Engineer: The target is a YlxR domain-containing protein from Chloroflexota: MVKTQIPRPRHIPQRTCVACGGKKPKRELVRIIRTASGAAEVDPTGKRSGRGAYFCKAQACWESGLRRDRLEHVLRTKIGPENRQHLLEYGGGFTDGREREFEGAEGEAR

The starting binder is: GFERFFAMLGPEAVSYLLDEFIEEFQGRLSPREFRRELLEFRRVVEENGAELDDDDERILERYLRYYQ

Computed backbone of the complex, before any changes:
Amino acid sequence: MVKTQIPRPRHIPQRTCVACGGKKPKRELVRIIRTASGAAEVDPTGKRSGRGAYFCKAQACWESGLRRDRLEHVLRTKIGPENRQHLLEYGGGFTDGREREFEGAEGEAR
Amino acid sequence: GFERFFAMLGPEAVSYLLDEFIEEFQGRLSPREFRRELLEFRRVVEENGAELDDDDERILERYLRYYQ
């Protein structure tokens, strides 16, 4: 039996962006799931059942990843033009890669 | 353990289940018990026909090595 003398590791869940290949904390990524109908949908909580894949919170990753067949390959489904457009529109909302936090941090409606 | 979560979420939720298990049970079980549960996690995933992706496998191996 091996005993450890090192402090217990903190768990920081990391995943890999399918567009850029970057390994990042899961909360810095957006999960996309394949639904029962075969469509790809954003999974904001990361808790939905379904095969999943991840993109960075950066518009460039969404554009490049959706232009290529990487997302379709990882999700094992076909992403139709309207589905792809909706995902591109979602990804187009990222400015500094922190859309959700920036909305809360900015707090300005003017 | 995992069987309730598997019944609710299905095998495609493996990444969520692994993270939740580690966050819930690391530090609440003894090191030996936690390691045993991690090995059981791998077995249950395999028995349900799921596969660990590369990220999940790396995470699991990190904790199994720490607690060996």

How does it sit?

Analyst: Every structure and binding outcome here is computed rather than measured. The binder's second and fourth helices meet a basic, proline-rich stretch of the target. Binder Tyr66 lies along target Ile6 to Pro9, binder Ile22, Glu23 and Tyr63 surround target His11, and binder Asp19 and Asp56 pair with target Arg15. This design is the first baseline.

Engineer: Claim: binder mutation Ile59Tyr binds about as well as the baseline. True or false?

Analyst: False; predicted binding is worse. Ile59, in the fourth helix, only grazes target His11, Gln14 and Arg15. The variant has no reliable pose, so crowding by the larger ring is only a guess.

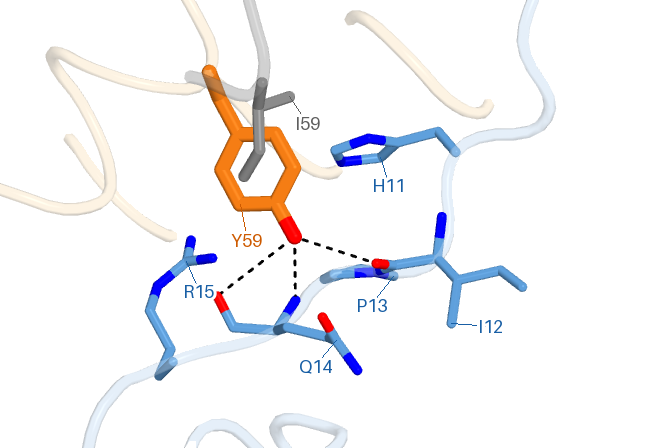
Ile59Tyr near target His11 and Arg15, with the old side chain gray, the new one orange and target residues blue. Dashes in these pictures mark polar contacts in a single prediction; the text counts only contacts that most of the models share.

Engineer: What does Glu23Gly/Asp56Tyr/Tyr66Asn do to target engagement?

Analyst: Probably much weaker engagement, with no dependable pose. The side chains that packed on target His11, paired with Arg15 and covered Ile6 to Pro9 are all replaced, so none can be singled out.

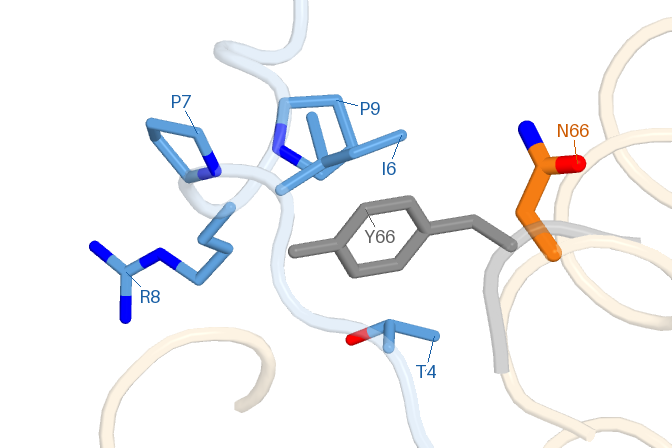
Tyr66Asn overlaid on the baseline pose, beside target Ile6 to Pro9.

Engineer: Would Asp56Glu hurt the binder's grip?

Analyst: Yes, severely in the prediction, which finds no convincing pose. Glutamate keeps the charge but adds a carbon, suggesting that the fourth helix's salt bridge to target Arg15 needs aspartate's shorter reach.

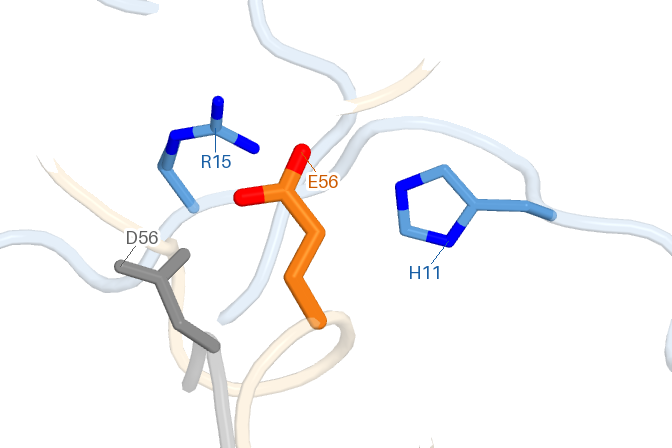
Asp56Glu near target His11 and Arg15.

Engineer: Does Pro11Lys make the association less stable?

Analyst: No, it is predicted to be far more stable, and this becomes the baseline. The loop proline had no steady contact, and lysine merely brushes target Lys47 and Ser49. But binder Gly10 now hydrogen-bonds through its backbone to target Ser49, and binder Ala13 packs and pairs backbones with target Lys47. Removing proline may let the loop settle there.

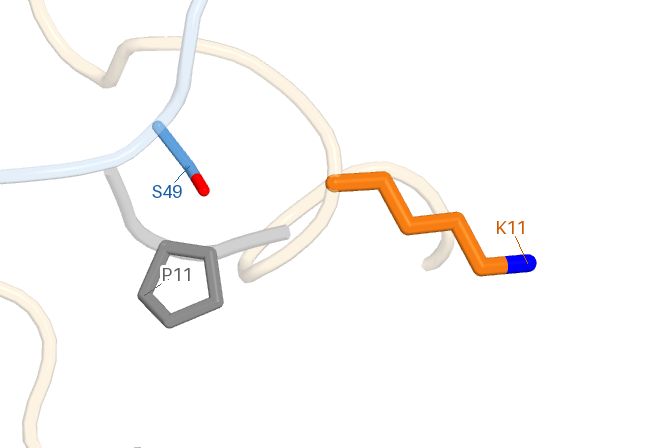
Pro11Lys near target Ser49, with the old binder overlaid on the new pose.

Engineer: Claim: Asp56Phe/Ile59Ser/Tyr67Ile binds about like the baseline. True or false?

Analyst: False; modelled binding is far worse, with no trustworthy pose. Binder Ile59 and Tyr67 made only glancing contacts. Losing the acid that paired with target Arg15 is the likeliest cause, though it isn't isolated.

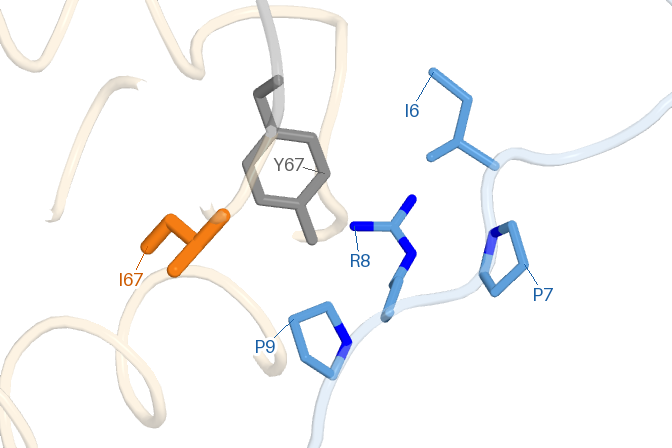
Tyr67Ile overlaid on the baseline pose, beside target Ile6 to Pro9.

Engineer: Predict the consequence of Lys11Arg.

Analyst: Probably no change in engagement, so lysine stays. Both long, basic side chains just skim target Lys47 and Ser49. Binder Pro31 loses its packing on target Ile6 at no evident cost.

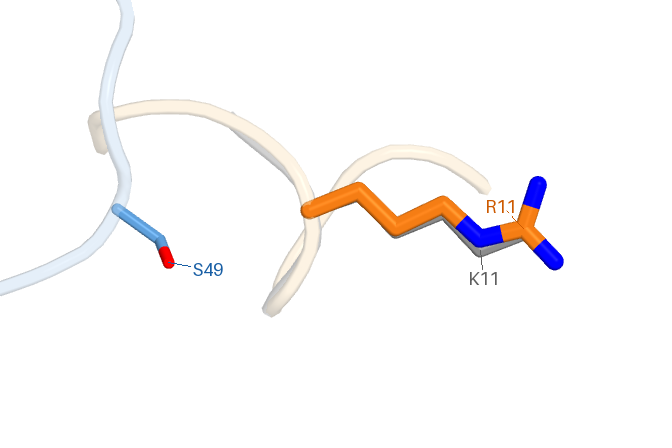
Lys11Arg near target Ser49.

Engineer: Would Lys11Ile/Ser30Asn/Arg62Tyr weaken the hold?

Analyst: Yes, predicted binding weakens. Isoleucine skims the same target residues as lysine, and binder position 30, in a loop, loses a faint touch on target Arg8. Binder Tyr62 gains packing on target Pro9, and binder Arg58 on target Lys23. These contacts don't explain the decline.

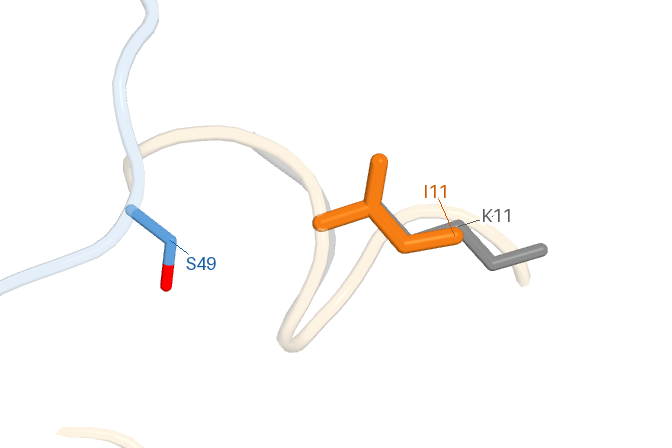
Lys11Ile near target Ser49.

Engineer: Does Tyr16Asp/Asp19Tyr/Tyr63Arg destabilize the complex?

Analyst: Yes, greatly in the model, leaving no reliable pose. Binder Tyr16 packed on target Lys47, binder Asp19 bridged target Arg15 and Lys26, and both Asp19 and binder Tyr63 hydrogen-bonded to target His11. Trading an acid away and adding arginine plausibly suits this basic surface poorly.

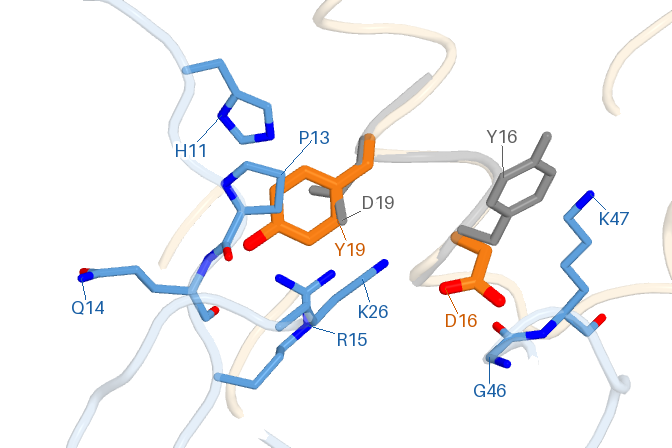
Asp19Tyr and Tyr16Asp overlaid on the baseline pose, near target His11, Arg15, Lys26 and Lys47.

Engineer: Claim: Asp19Val/Glu23Leu/Gln26Tyr matches the baseline. True or false?

Analyst: False; it is expected to bind worse. Along the binder's second helix, Leu23 still packs on target His11 and Tyr26 spreads over target Arg8, Pro9 and His11. Val19, however, keeps only packing on target Pro13, and binder Gly10 and Tyr63 lose hydrogen bonds. Added packing, even with a new bridge from binder Asp53 to target Arg15, apparently cannot cover the polar losses.

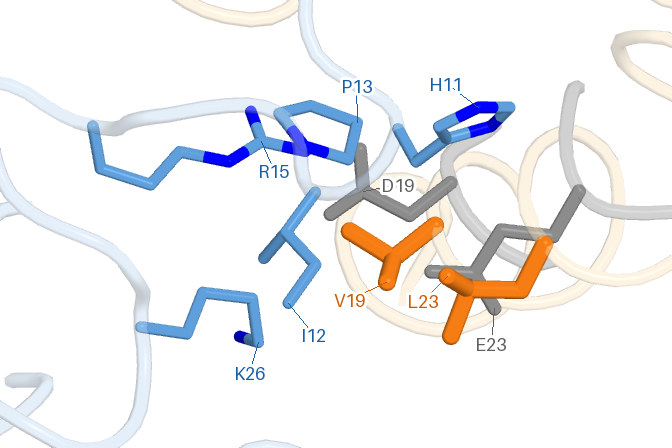
Asp19Val and Glu23Leu near target His11, Pro13, Arg15 and Lys26.

Engineer: What follows from Ile22Lys/Glu51Arg/Tyr63Val?

Analyst: Probably far weaker engagement; no credible pose emerges. Binder Ile22 and Tyr63 packed on target His11, while binder Glu51, in a loop, bridged target Arg34 and Arg51. Repulsion and lost packing could both contribute.

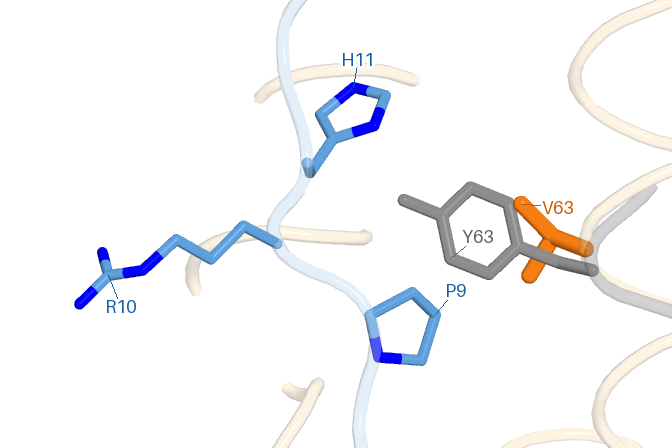
Tyr63Val overlaid on the baseline pose, near target Pro9, Arg10 and His11.

Engineer: Would Tyr66Phe hurt the grip?

Analyst: No, predicted binding holds steady, and the baseline keeps tyrosine. Phenylalanine loses contact with target Pro7, including the hydrogen bond to its backbone, but still packs on Ile6 and Pro9. The ring seems to matter more than the hydroxyl.

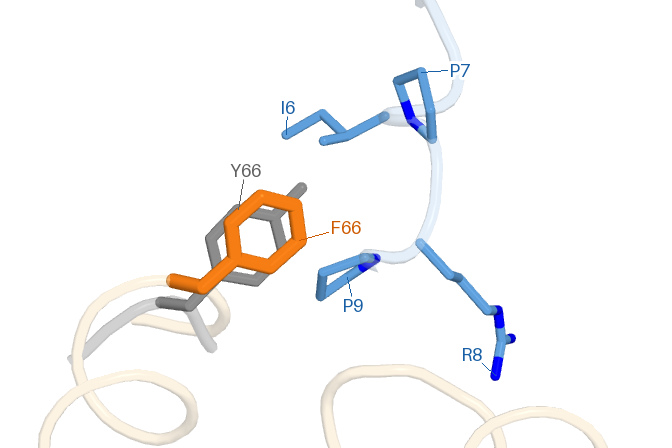
Tyr66Phe beside target Ile6 to Pro9.

Engineer: Does Arg58Tyr/Tyr63Leu/Tyr67Gln make the association less stable?

Analyst: Yes, it is computed to be less stable. Binder position 58 sheds a like-charge approach to target Lys23, but Leu63 and Gln67 make no lasting contact. Losing Tyr63's packing on target Pro9 and His11, and its hydrogen bond to His11, may explain it, though binder Gln26 and Glu51 also lose polar contacts.

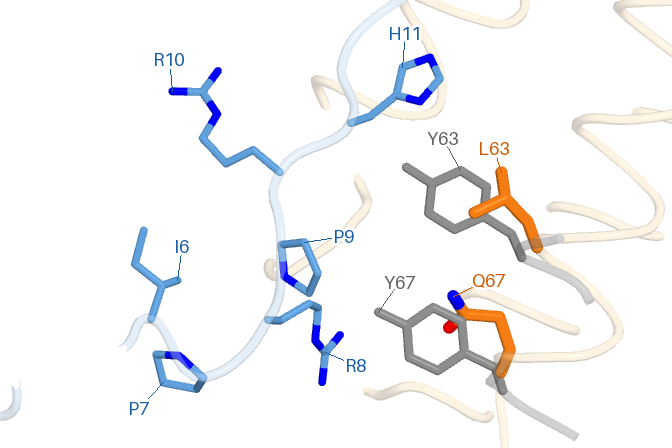
Tyr63Leu and Tyr67Gln near target Ile6 to His11.

Engineer: Claim: Glu23His/Glu37Ala/Leu52Ser binds about as well as the baseline. True or false?

Analyst: False; it is predicted to bind better and becomes the baseline. Where glutamate only packed on target His11, binder His23 also bonds to its backbone and packs on target Pro13. Binder Ser52 gains a backbone hydrogen bond to target Arg51, although binder Glu51 loses its bridge there. Binder Asp53 newly bridges target Arg31 and bonds to the Gly52 backbone. Binder position 37 stays out of contact, and no mutation can be credited alone.

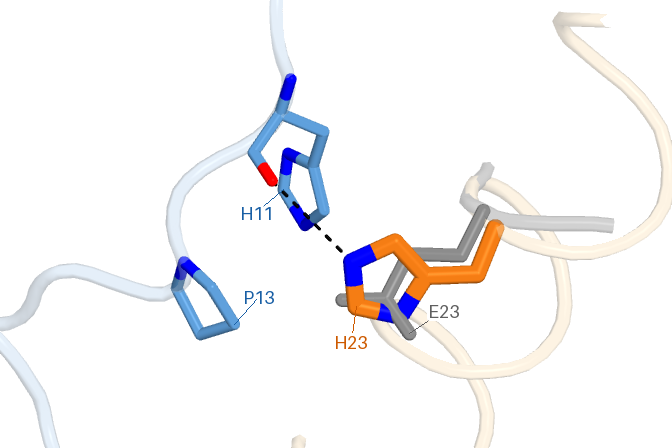
Glu23His near target His11 and Pro13.

Engineer: Predict the effect of Ala13Ser/Gly27Leu/Glu61Asp.

Analyst: Probably no change in engagement, so the baseline stands. Binder Ser13 keeps the contacts with target Lys47 and adds a hydrogen bond to the Gly46 backbone. Binder Leu27 packs on target Arg8, and position 61 touches nothing steadily. Extra contacts need not bring a predicted gain.

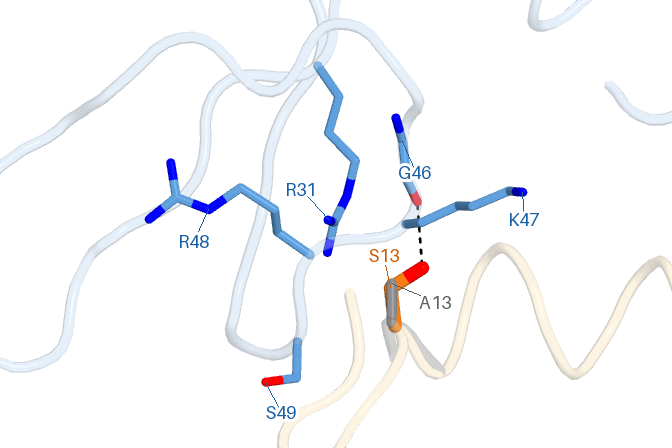
Ala13Ser near target Gly46 to Ser49.

Engineer: Would Asp19Tyr/Asp53His/Asp55His loosen the hold?

Analyst: Yes, sharply in the prediction, with no dependable pose. Binder Asp19 bridged target Arg15 and Lys26, binder Asp53 bridged target Arg31, and binder Asp55 hydrogen-bonded to target Thr16. Bulky, largely neutral rings are presumably poor substitutes for these compact acids.

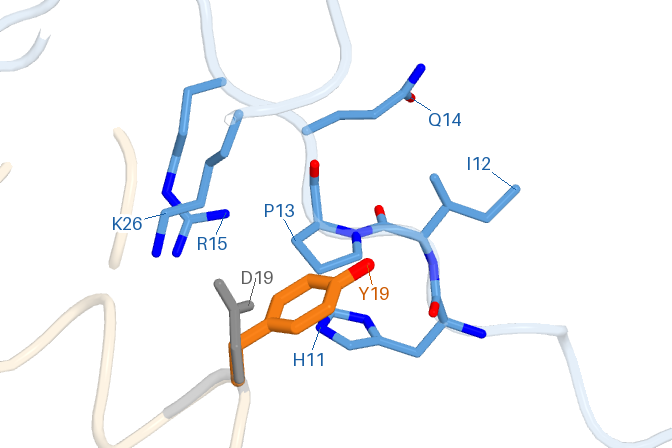
Asp19Tyr overlaid on the baseline pose, near target His11, Arg15 and Lys26.

Engineer: Does Gln26Glu/Asp53Tyr/Asp55Gln destabilize the association?

Analyst: Yes, modelled stability falls a long way. Binder Glu26 loses the hydrogen bond to the target's Pro9 backbone, probably because it lacks glutamine's amide donor. Binder Tyr53 gives up target Arg31 and Tyr54, and Gln55 bonds only to the backbone of target Thr16. Binder His23 also loses its contacts, so the damage is widespread.

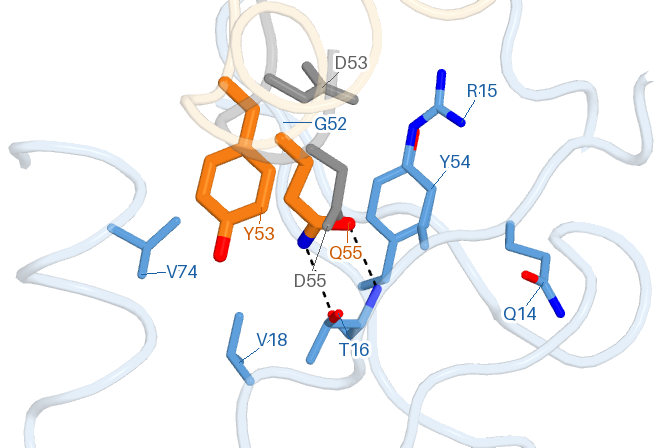
Asp53Tyr and Asp55Gln near target Arg15, Thr16, Gly52 and Tyr54.

Engineer: Claim: Lys11Pro/His23Glu/Ala37Glu binds about like the baseline. True or false?

Analyst: False; predicted binding is far worse. This restores the starting sequence except for Ser52, so that serine is not enough alone. Binder Glu23 only packs on target His11, binder Gly10 releases target Ser49, and binder Asp53 releases target Arg31. That fits the idea that proline hinders the loop.

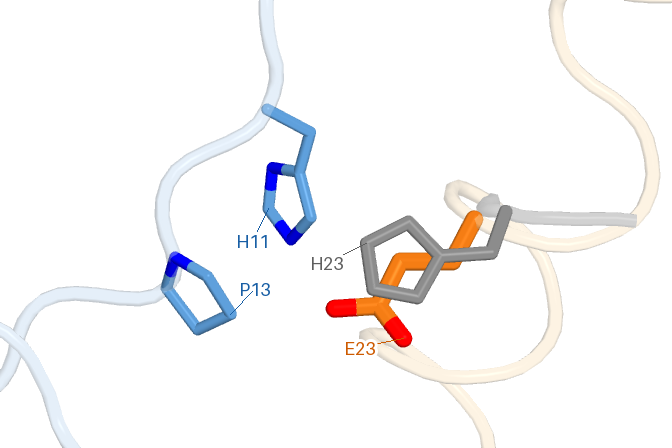
His23Glu near target His11 and Pro13.

Engineer: What does Ala13Gly/Ser52Tyr/Asp53Tyr do to engagement?

Analyst: Probably much weaker engagement. Binder Gly13 keeps its backbone bond to target Lys47 but loses the packing, and Tyr52 loses the bond to target Arg51. Binder Tyr53 rests on target Gly50 and Arg51 in place of bridging Arg31, while binder Asp54 loses its bridge to Arg51. This basic patch appears to prefer small polar partners.

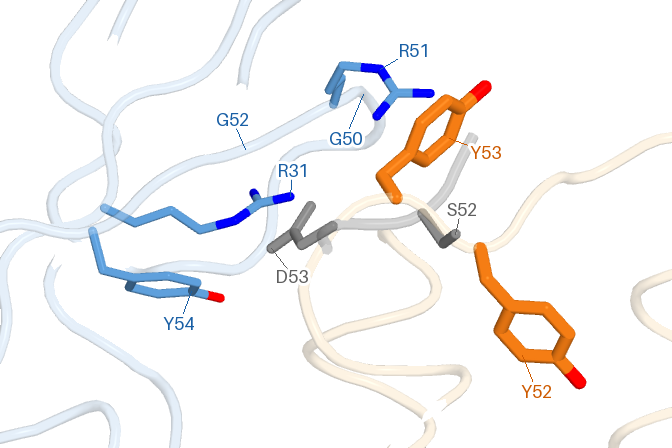
Asp53Tyr and Ser52Tyr near target Arg31, Arg51 and Tyr54.

Engineer: Which design comes out best?

Analyst: Pro11Lys/Glu23His/Glu37Ala/Leu52Ser, which has a confidently modelled interface and is predicted to bind far better than the start: GFERFFAMLGKEAVSYLLDEFIHEFQGRLSPREFRRALLEFRRVVEENGAESDDDDERILERYLRYYQ

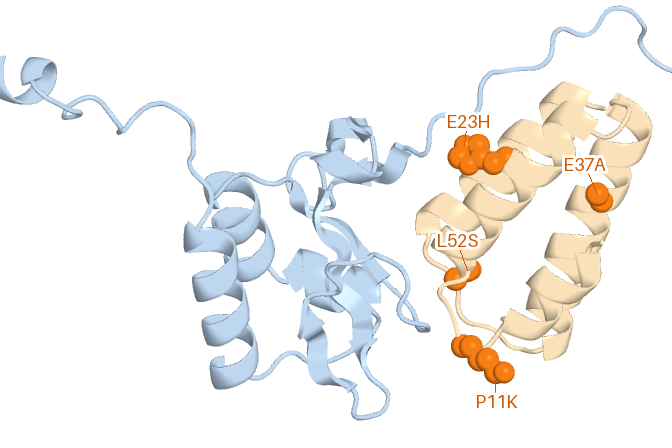
The final complex, with the target pale blue, the binder pale orange and side chains that differ from the start as orange spheres.

Engineer: What does this target want from a binder?

Analyst: The predictions favor acids facing its basic residues: binder Asp19 and Asp56 at target Arg15, and binder Glu51, Asp53 and Asp54 at target Arg34, Arg31 and Arg51 respectively, with binder Asp55 bonding to target Thr16. Around target His11 and its neighboring prolines, they favor binder Ile22, His23, Gln26 and Tyr63, combining packing with hydrogen bonds, plus tyrosine or phenylalanine at 66. Lysine or arginine at binder position 11 appears to let that loop meet target Lys47 and Ser49.

They disfavor proline at binder position 11, tyrosine at 59 and even glutamate at 56. Replacing the interface acids with bulky or hydrophobic side chains also fares poorly, although that evidence, like much of the rest, comes from combined mutations.